A minibinder against a Sphingomonas DUF4065 protein

The target is a DUF4065 domain-containing protein from Sphingomonas, represented by the sequence: MEHSRSDNSLMKAFAPVDAKGLSNLILDWSSKLGVSITPMKLQKLLYYCHADFLIQTGIPLIQQDFEAWEYGPVIPCIFQEFKQHGSNFIETRAYRFNPISCERELATVNDLGNIEDIVRKTFDAYVRYTASTLSNMTHSETGPWAETLRRFSSGSLKGRCIENDVIAKHHRLPLRESLH

The starting binder is a three-helix protein of 63 residues: MSLKEIFKRLVEEFEKNPDSLSKEEFEIFIDVSDYLVRNYKKDSPEYKKVKKEKEIFYDYYLR

In silico complex, binder last:
């Protein structure tokens, strides 16, 4: 049974968003701060933006699923898009197939509207951590990644998809002493 | 060509010879399948078919 949360009807007009579009927005935000982003760091920033937003609002931020991989949660399409960079900083932007034009075009998030402040606050909280630190944080034994792997290993879950209800139940907002 | 027709053709090509699909064709598959899962009713036969094929492609190309 899904959690009952306050109806955020205005926020539902802006979420969920495309992962490729949000990736490009995060890369643009980071570029303006002078912070370079690796593919692994991008995945963790996407994850925390999604997980924190879901906890705070009851609404999924990102359209695509996260999977439980060795180094933490991963959106497979984002892995495919940026894997050419390996462990180096991303210098490209994501493109998405447009079914009307039959061409690939720059992925965008048209308008975050009133959810932008929530998403930006999470981005600001995490952007200066290293990718390794963010990855280790996702490995918490009580968190959604570990719970997904336990369910997969026990046979109660057939894939490694980290479901939103698992995130909602097991993700905890970090202690943010420096944010107060 | 519709998204359903593109999906079907890519699955058929994969079934014949997965090594014949280009990087671009795999990336088109990703985007098309993501659009389809958003537009099908969750847990419908069509939704389940797309989800199953996504797992097969991901296992082959990414995992």
């Amino acid at each position: 049974m899904e959690h009952s949360r306050s109806d955020n009807s205005l926020m539902k007009a802006f979420a969920p968003v495309d992962a490729k579009g949000l990736s490009n927005l995060i890369l643009d935000w980071s570029s303006k701060l002078g912070v370079s982003i690796t593919p692994m760091k991008l995945q963790k920033l996407l994850y925390y933006c999604h997980a924190d937003f879901l906890i705070q609002t009851g609404i999924p931020l990102i359209q695509q699923d996260f999977e439980a991989w060795e180094y933490g949660p991963v959106i497979p399409c984002i892995f495919q898009e940026f894997k050419q960079h390996g462990s180096n900083f991303i210098e490209t932007r994501a493109y998405r197939f447009n079914p009307i034009s039959c061409e690939r075009e720059l992925a965008t998030v048209n308008d975050l509207g009133n959810i932008e402040d929530i998403v930006r606050k999470t981005f600001d909280a995490y952007v200066r951590y290293t990718a390794s630190t963010l990855s280790n944080m996702t490995h918490s034994e009580t968190g959604p990644w570990a719970e997904t792997l336990r369910r997969f290993s026990s046979g109660s879950l057939k894939g490694r998809c980290i479901e939103n209800d698992v995130i909602a139940k097991h993700h905890r907002l970090p202690l943010r002493e420096s944010l107060h | 060509m519709s998204l359903k027709e593109i999906f079907k053709r890519l699955v058929e090509e994969f079934e014949k010879n997965p090594d014949s699909l280009s990087k671009e064709e795999f990336e088109i598959f990703i985007d098309v399948s993501d659009y389809l899962v958003r537009n099908y009713k969750k847990d419908s036969p069509e939704y389940k078919k797309v989800k199953k094929e996504k797992e097969i492609f991901y296992d082959y190309y990414l995992r």

The site has two nonpolar patches, one around target F97 and P99 and the other around P76, C77 and F79, bordered by polar residues including K20, Q63, Q64 and Q80. Binder helix 1 meets the first patch, helix 3 meets the second, and helix 2 spans both. All structures and binding changes described here are computed predictions, not experimental observations. Each mutant is built from and compared with the reference, the best design so far, which is initially the starting binder.

L62->D, near the end of helix 3, is predicted to be deleterious. The leucine rests against target P76, F79 and Q80. Aspartate trades these contacts for a salt bridge to target K83, and although new hydrogen bonds appear elsewhere, binder I30 also loses its hold on target C77 and Q80. The added polar interactions apparently do not repay the lost packing.

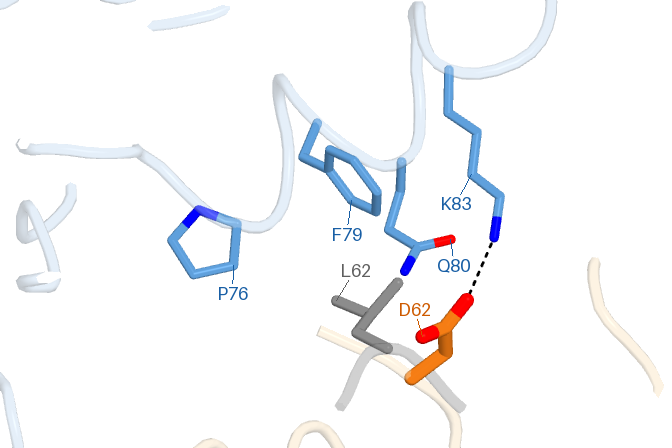
L62->D beside target P76, F79, Q80 and K83, with the old side chain in gray, the new one in orange and target residues in blue. Here and below, any dashes link polar atoms that lie close in one sampled model; the description keeps to bonds found in a majority of the models.

F26->Y, in helix 2, is predicted to destabilize the complex greatly. The phenylalanine lies against target Q80, whereas the mutant cannot be placed on the target with confidence. Tyrosine adds only a hydroxyl, which may lack room or a hydrogen-bonding partner, but there is no reliable structure to show this.

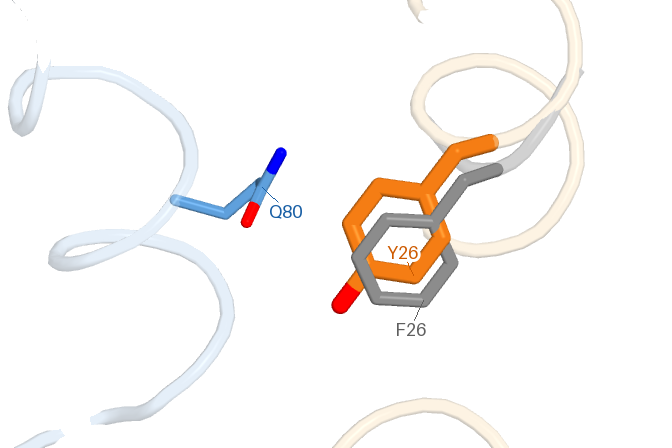
F26->Y, shown with target Q80.

The charge reversal K23->E, also in helix 2, is predicted to be beneficial. Lysine only grazes target Q80 and Q84, while glutamate forms a salt bridge with target K83. The likely gain comes from replacing a positive charge near that lysine with a complementary one, and unlike the bridge made by binder D62, this one sacrifices no packing. The mutant becomes the reference.

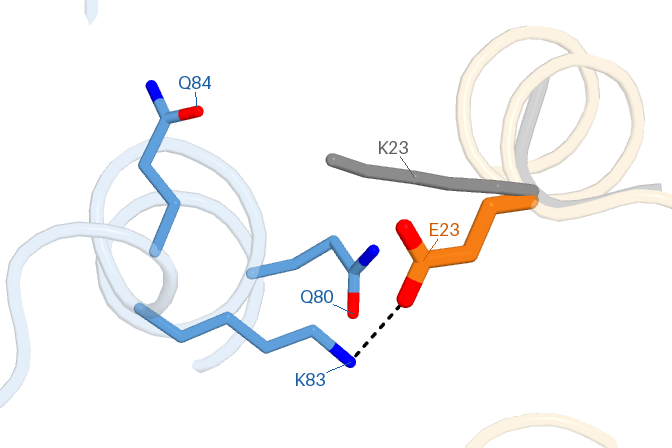
K23->E, shown with target Q80, K83 and Q84.

The double mutation D34->Y/R63->F is predicted to be strongly deleterious. In the reference, D34 of helix 2 hydrogen-bonds to target Q64, and the binder's terminal R63 pairs with target E67. Aromatic rings replace both charged groups, and no dependable binding arrangement emerges. The damage cannot be assigned to either mutation alone.

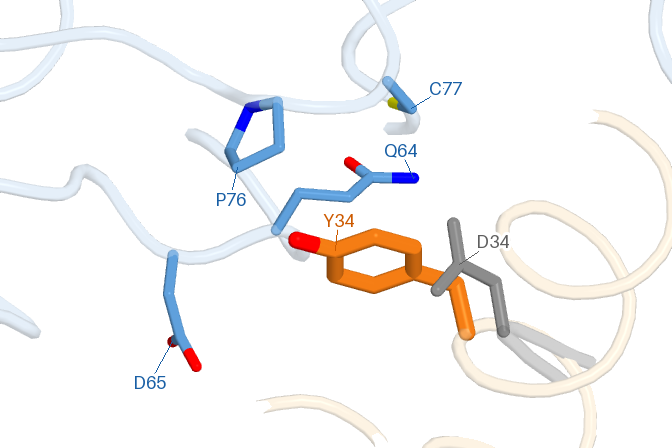
D34->Y among target Q64, D65, P76 and C77.

M1->A/L62->R is predicted to destabilize the complex severely. Binder M1 scarcely reaches target P99, whereas L62 covers target P76, F79 and Q80. The mutant's position on the target is uncertain. Placing a charge on that patch is a plausible cause, in line with L62->D, although a contribution from M1->A cannot be excluded.

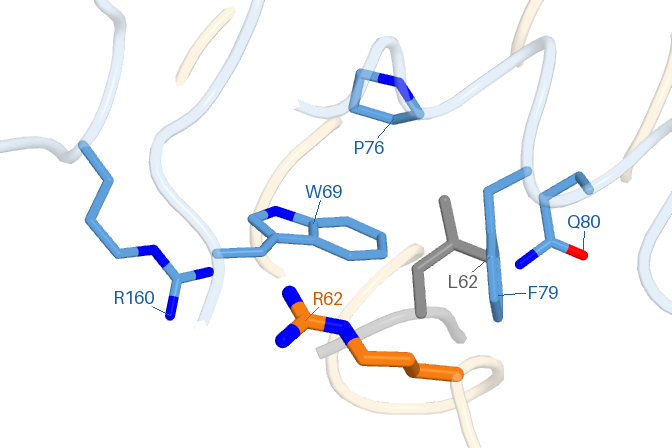
L62->R, shown with target W69, P76, F79, Q80 and R160.

In helix 1, I6->L is predicted to be deleterious. Both isomers lean on target F97, so the contacts do not explain the difference. Moving the branch point of the side chain may worsen its fit against the ring.

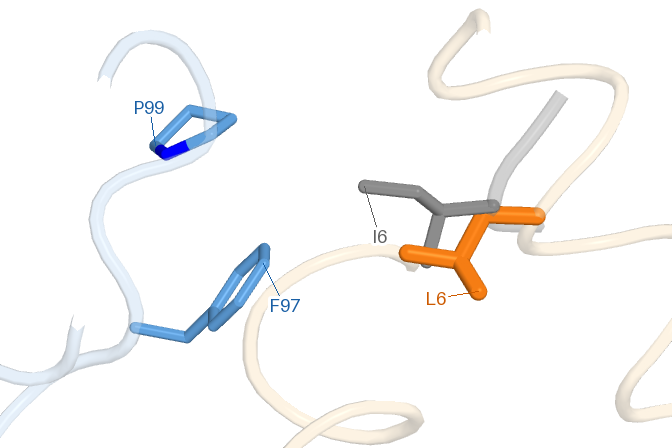
I6->L beside target F97 and P99.

A large destabilization is predicted for I30->W. This helix 2 isoleucine sits against target C77 and Q80, and with tryptophan the binder finds no well-defined placement. The indole is probably too bulky for the space between the two proteins.

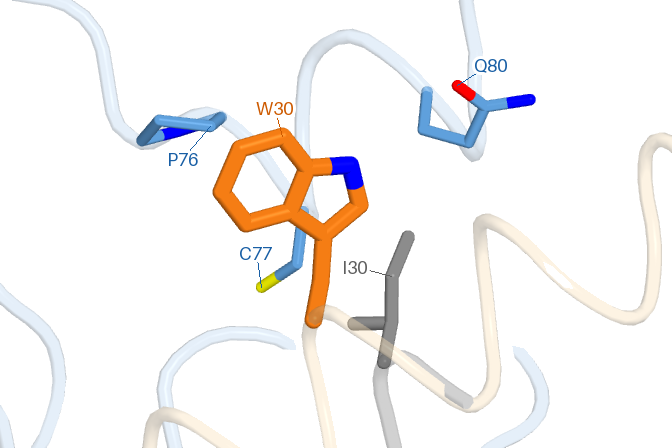
I30->W, shown with target P76, C77 and Q80.

I30->F/D31->E is predicted to be highly deleterious. Next to I30 in helix 2, D31 forms a salt bridge with target K20, lies against R96 and F97, and hydrogen-bonds to the F97 backbone. The mutant yields no trustworthy model of the complex. Phenylalanine may crowd target C77 and Q80, and glutamate may be too long to preserve the aspartate's geometry, but the two effects are not separated.

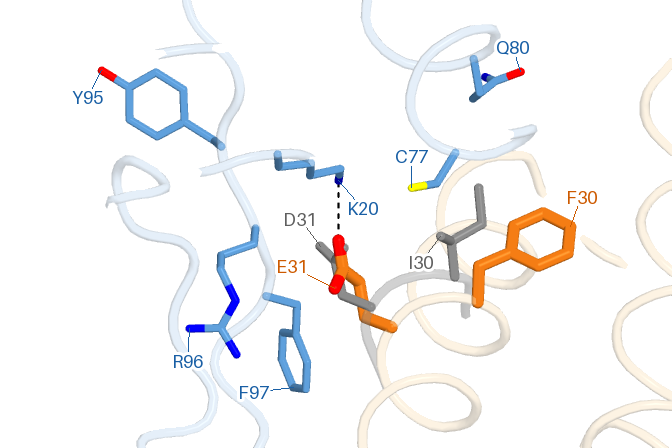
I30->F/D31->E among target K20, C77, Q80, Y95, R96 and F97.

L3->P, at the start of helix 1, is predicted to stabilize the complex. Leucine contacts target P99, while proline reaches both P99 and I100. Proline disrupts the middle of a helix but is often tolerated in the first turn, where its missing amide hydrogen is not needed. The broader nonpolar contact may account for the gain, and this mutant, which retains E23, is the new reference.

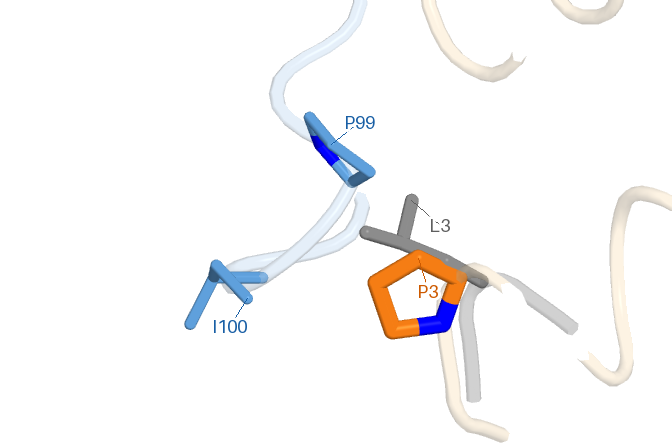
L3->P beside target P99 and I100.

D34->M is predicted to be strongly deleterious. Methionine lies along target Q63 and Q64 but loses the aspartate's hydrogen bond to Q64, and binder E55 now approaches the like charge of target E67. Nonpolar contact seems a poor substitute for hydrogen bonding beside these glutamines, a reading that also fits the mutant containing D34->Y.

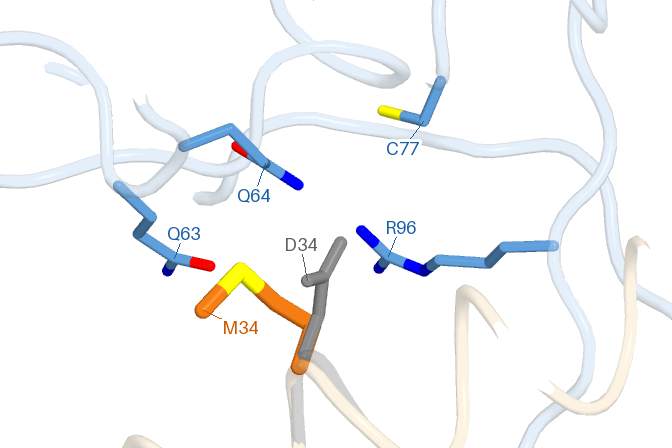
D34->M, shown with target Q63, Q64, C77 and R96.

In helix 3, K54->Q/E55->R is predicted to be beneficial. Neither position makes a persistent target contact before or after. Elsewhere, binder D34 gains a backbone hydrogen bond to target Q63 but nears the like-charged D18, and binder L62 loses contact with target Q80. These mixed shifts offer no clear explanation. A more favorable charge near target E67 is one possibility, though neither mutation can be credited alone. Both are carried into the reference.

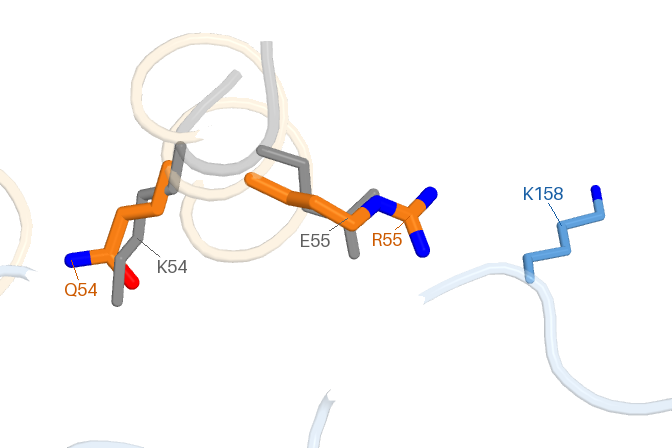
K54->Q/E55->R, shown with target K158.

S33->A, in helix 2, is predicted to be neutral. Neither side chain engages the target steadily, and although binder L62 regains its contact with target Q80, no clear advantage follows. The reference keeps serine.

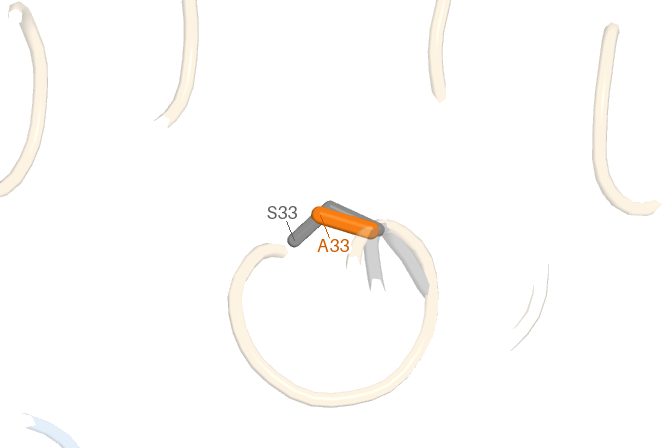
S33->A, with no target residue near enough to be drawn.

V37->L is predicted to leave the stability of the complex essentially unchanged. Either residue at this helix 2 position merely brushes target Q63, which suggests a peripheral role. Binder I6 gains a contact with target P99 while binder I30 loses one with target Q80. The mutation is not retained.

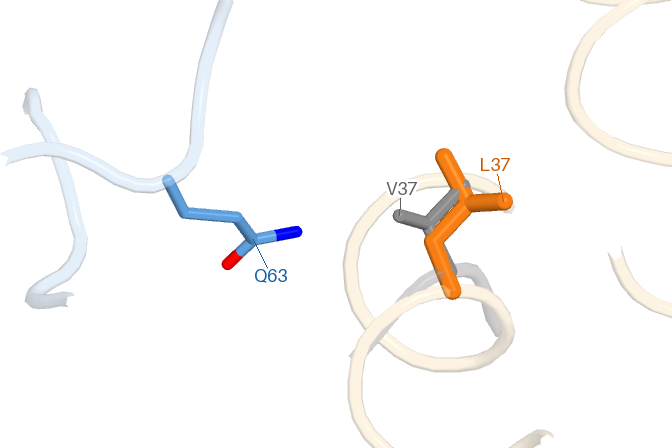
V37->L beside target Q63.

Little change in stability is predicted for R38->A. The helix 2 arginine hydrogen-bonds to the backbone of target P16 and to Q63, against which it also rests, while alanine hardly reaches Q63. Those bonds may earn only about as much as it costs to desolvate and immobilize a flexible side chain. Arginine stays in the reference.

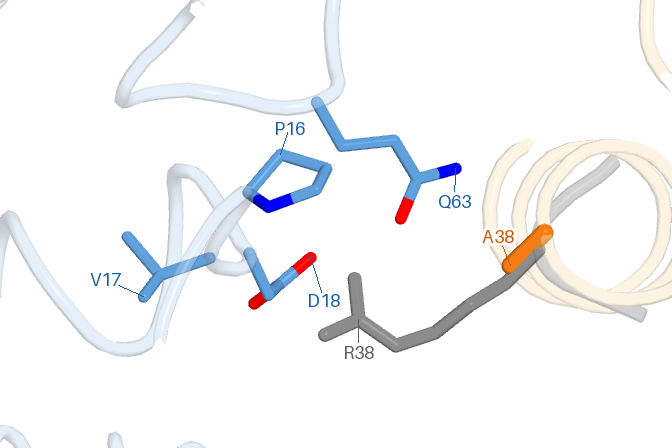
R38->A, shown with target P16, V17, D18 and Q63.

E23->W/R63->H is predicted to destabilize the complex greatly. Tryptophan lies against target Q80 but forfeits the glutamate's hydrogen bond to Q80 and salt bridge to K83, and binder E27 and I30 lose their packing against Q80. Binder R63, which in this reference sits near the like charge of target R160, becomes a histidine touching target W69. The losses around position 23 seem the likelier cause, although the pair does not isolate them.

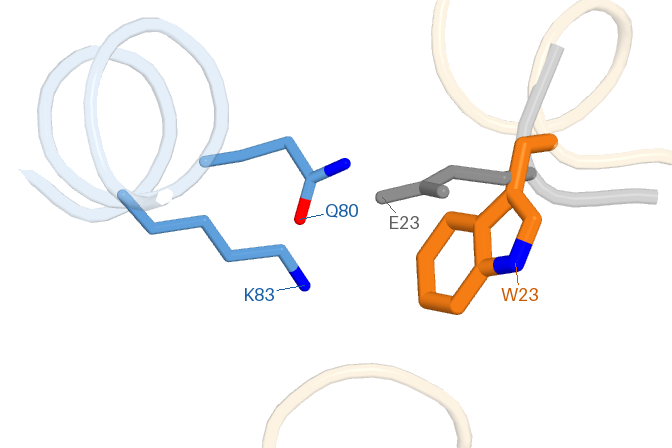
E23->W beside target Q80 and K83.

The best design overall carries L3->P/K23->E/K54->Q/E55->R. Its interface is modelled with confidence, and it is predicted to form a far more stable complex than the starting binder. Its sequence is: MSPKEIFKRLVEEFEKNPDSLSEEEFEIFIDVSDYLVRNYKKDSPEYKKVKKEQRIFYDYYLR

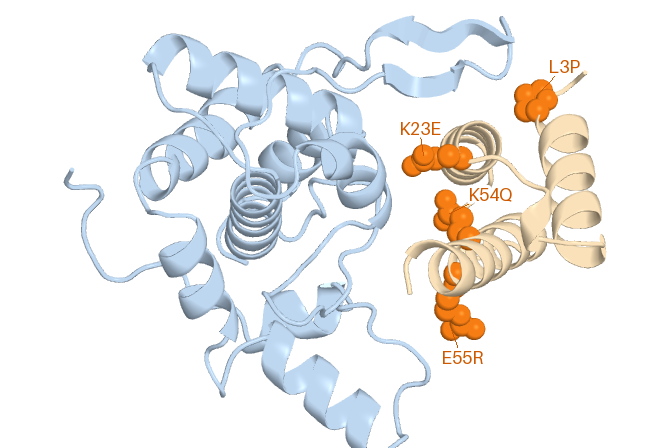
The final complex, with the target in pale blue, the binder in pale orange and the side chains that differ from the start as orange spheres.

The predictions favor a binder that covers both nonpolar patches with closely fitting side chains. Binder I6, I28 and V32 meet target F97, and binder P3 and Y35 meet target P99 and I100. Binder F26, I30, Y58 and L62 cover the stretch from target P76 to Q80. Around this packing, the favored polar groups are carboxylates: binder E23 facing target K83, D34 facing target Q64, and D31 facing target K20 and the F97 backbone, though D31 is never varied alone. The binder pair Q54 and R55 is also favored despite making no steady contact, while positions 33, 37 and 38 tolerate the substitutions tried.

The predictions argue against a charge at binder position 62, aromatic bulk at 30, and hydrophobic replacements for the acids at 23 and 34. Even conservative changes call for caution at packed positions, where isoleucine is preferred to leucine at 6 and phenylalanine to tyrosine at 26.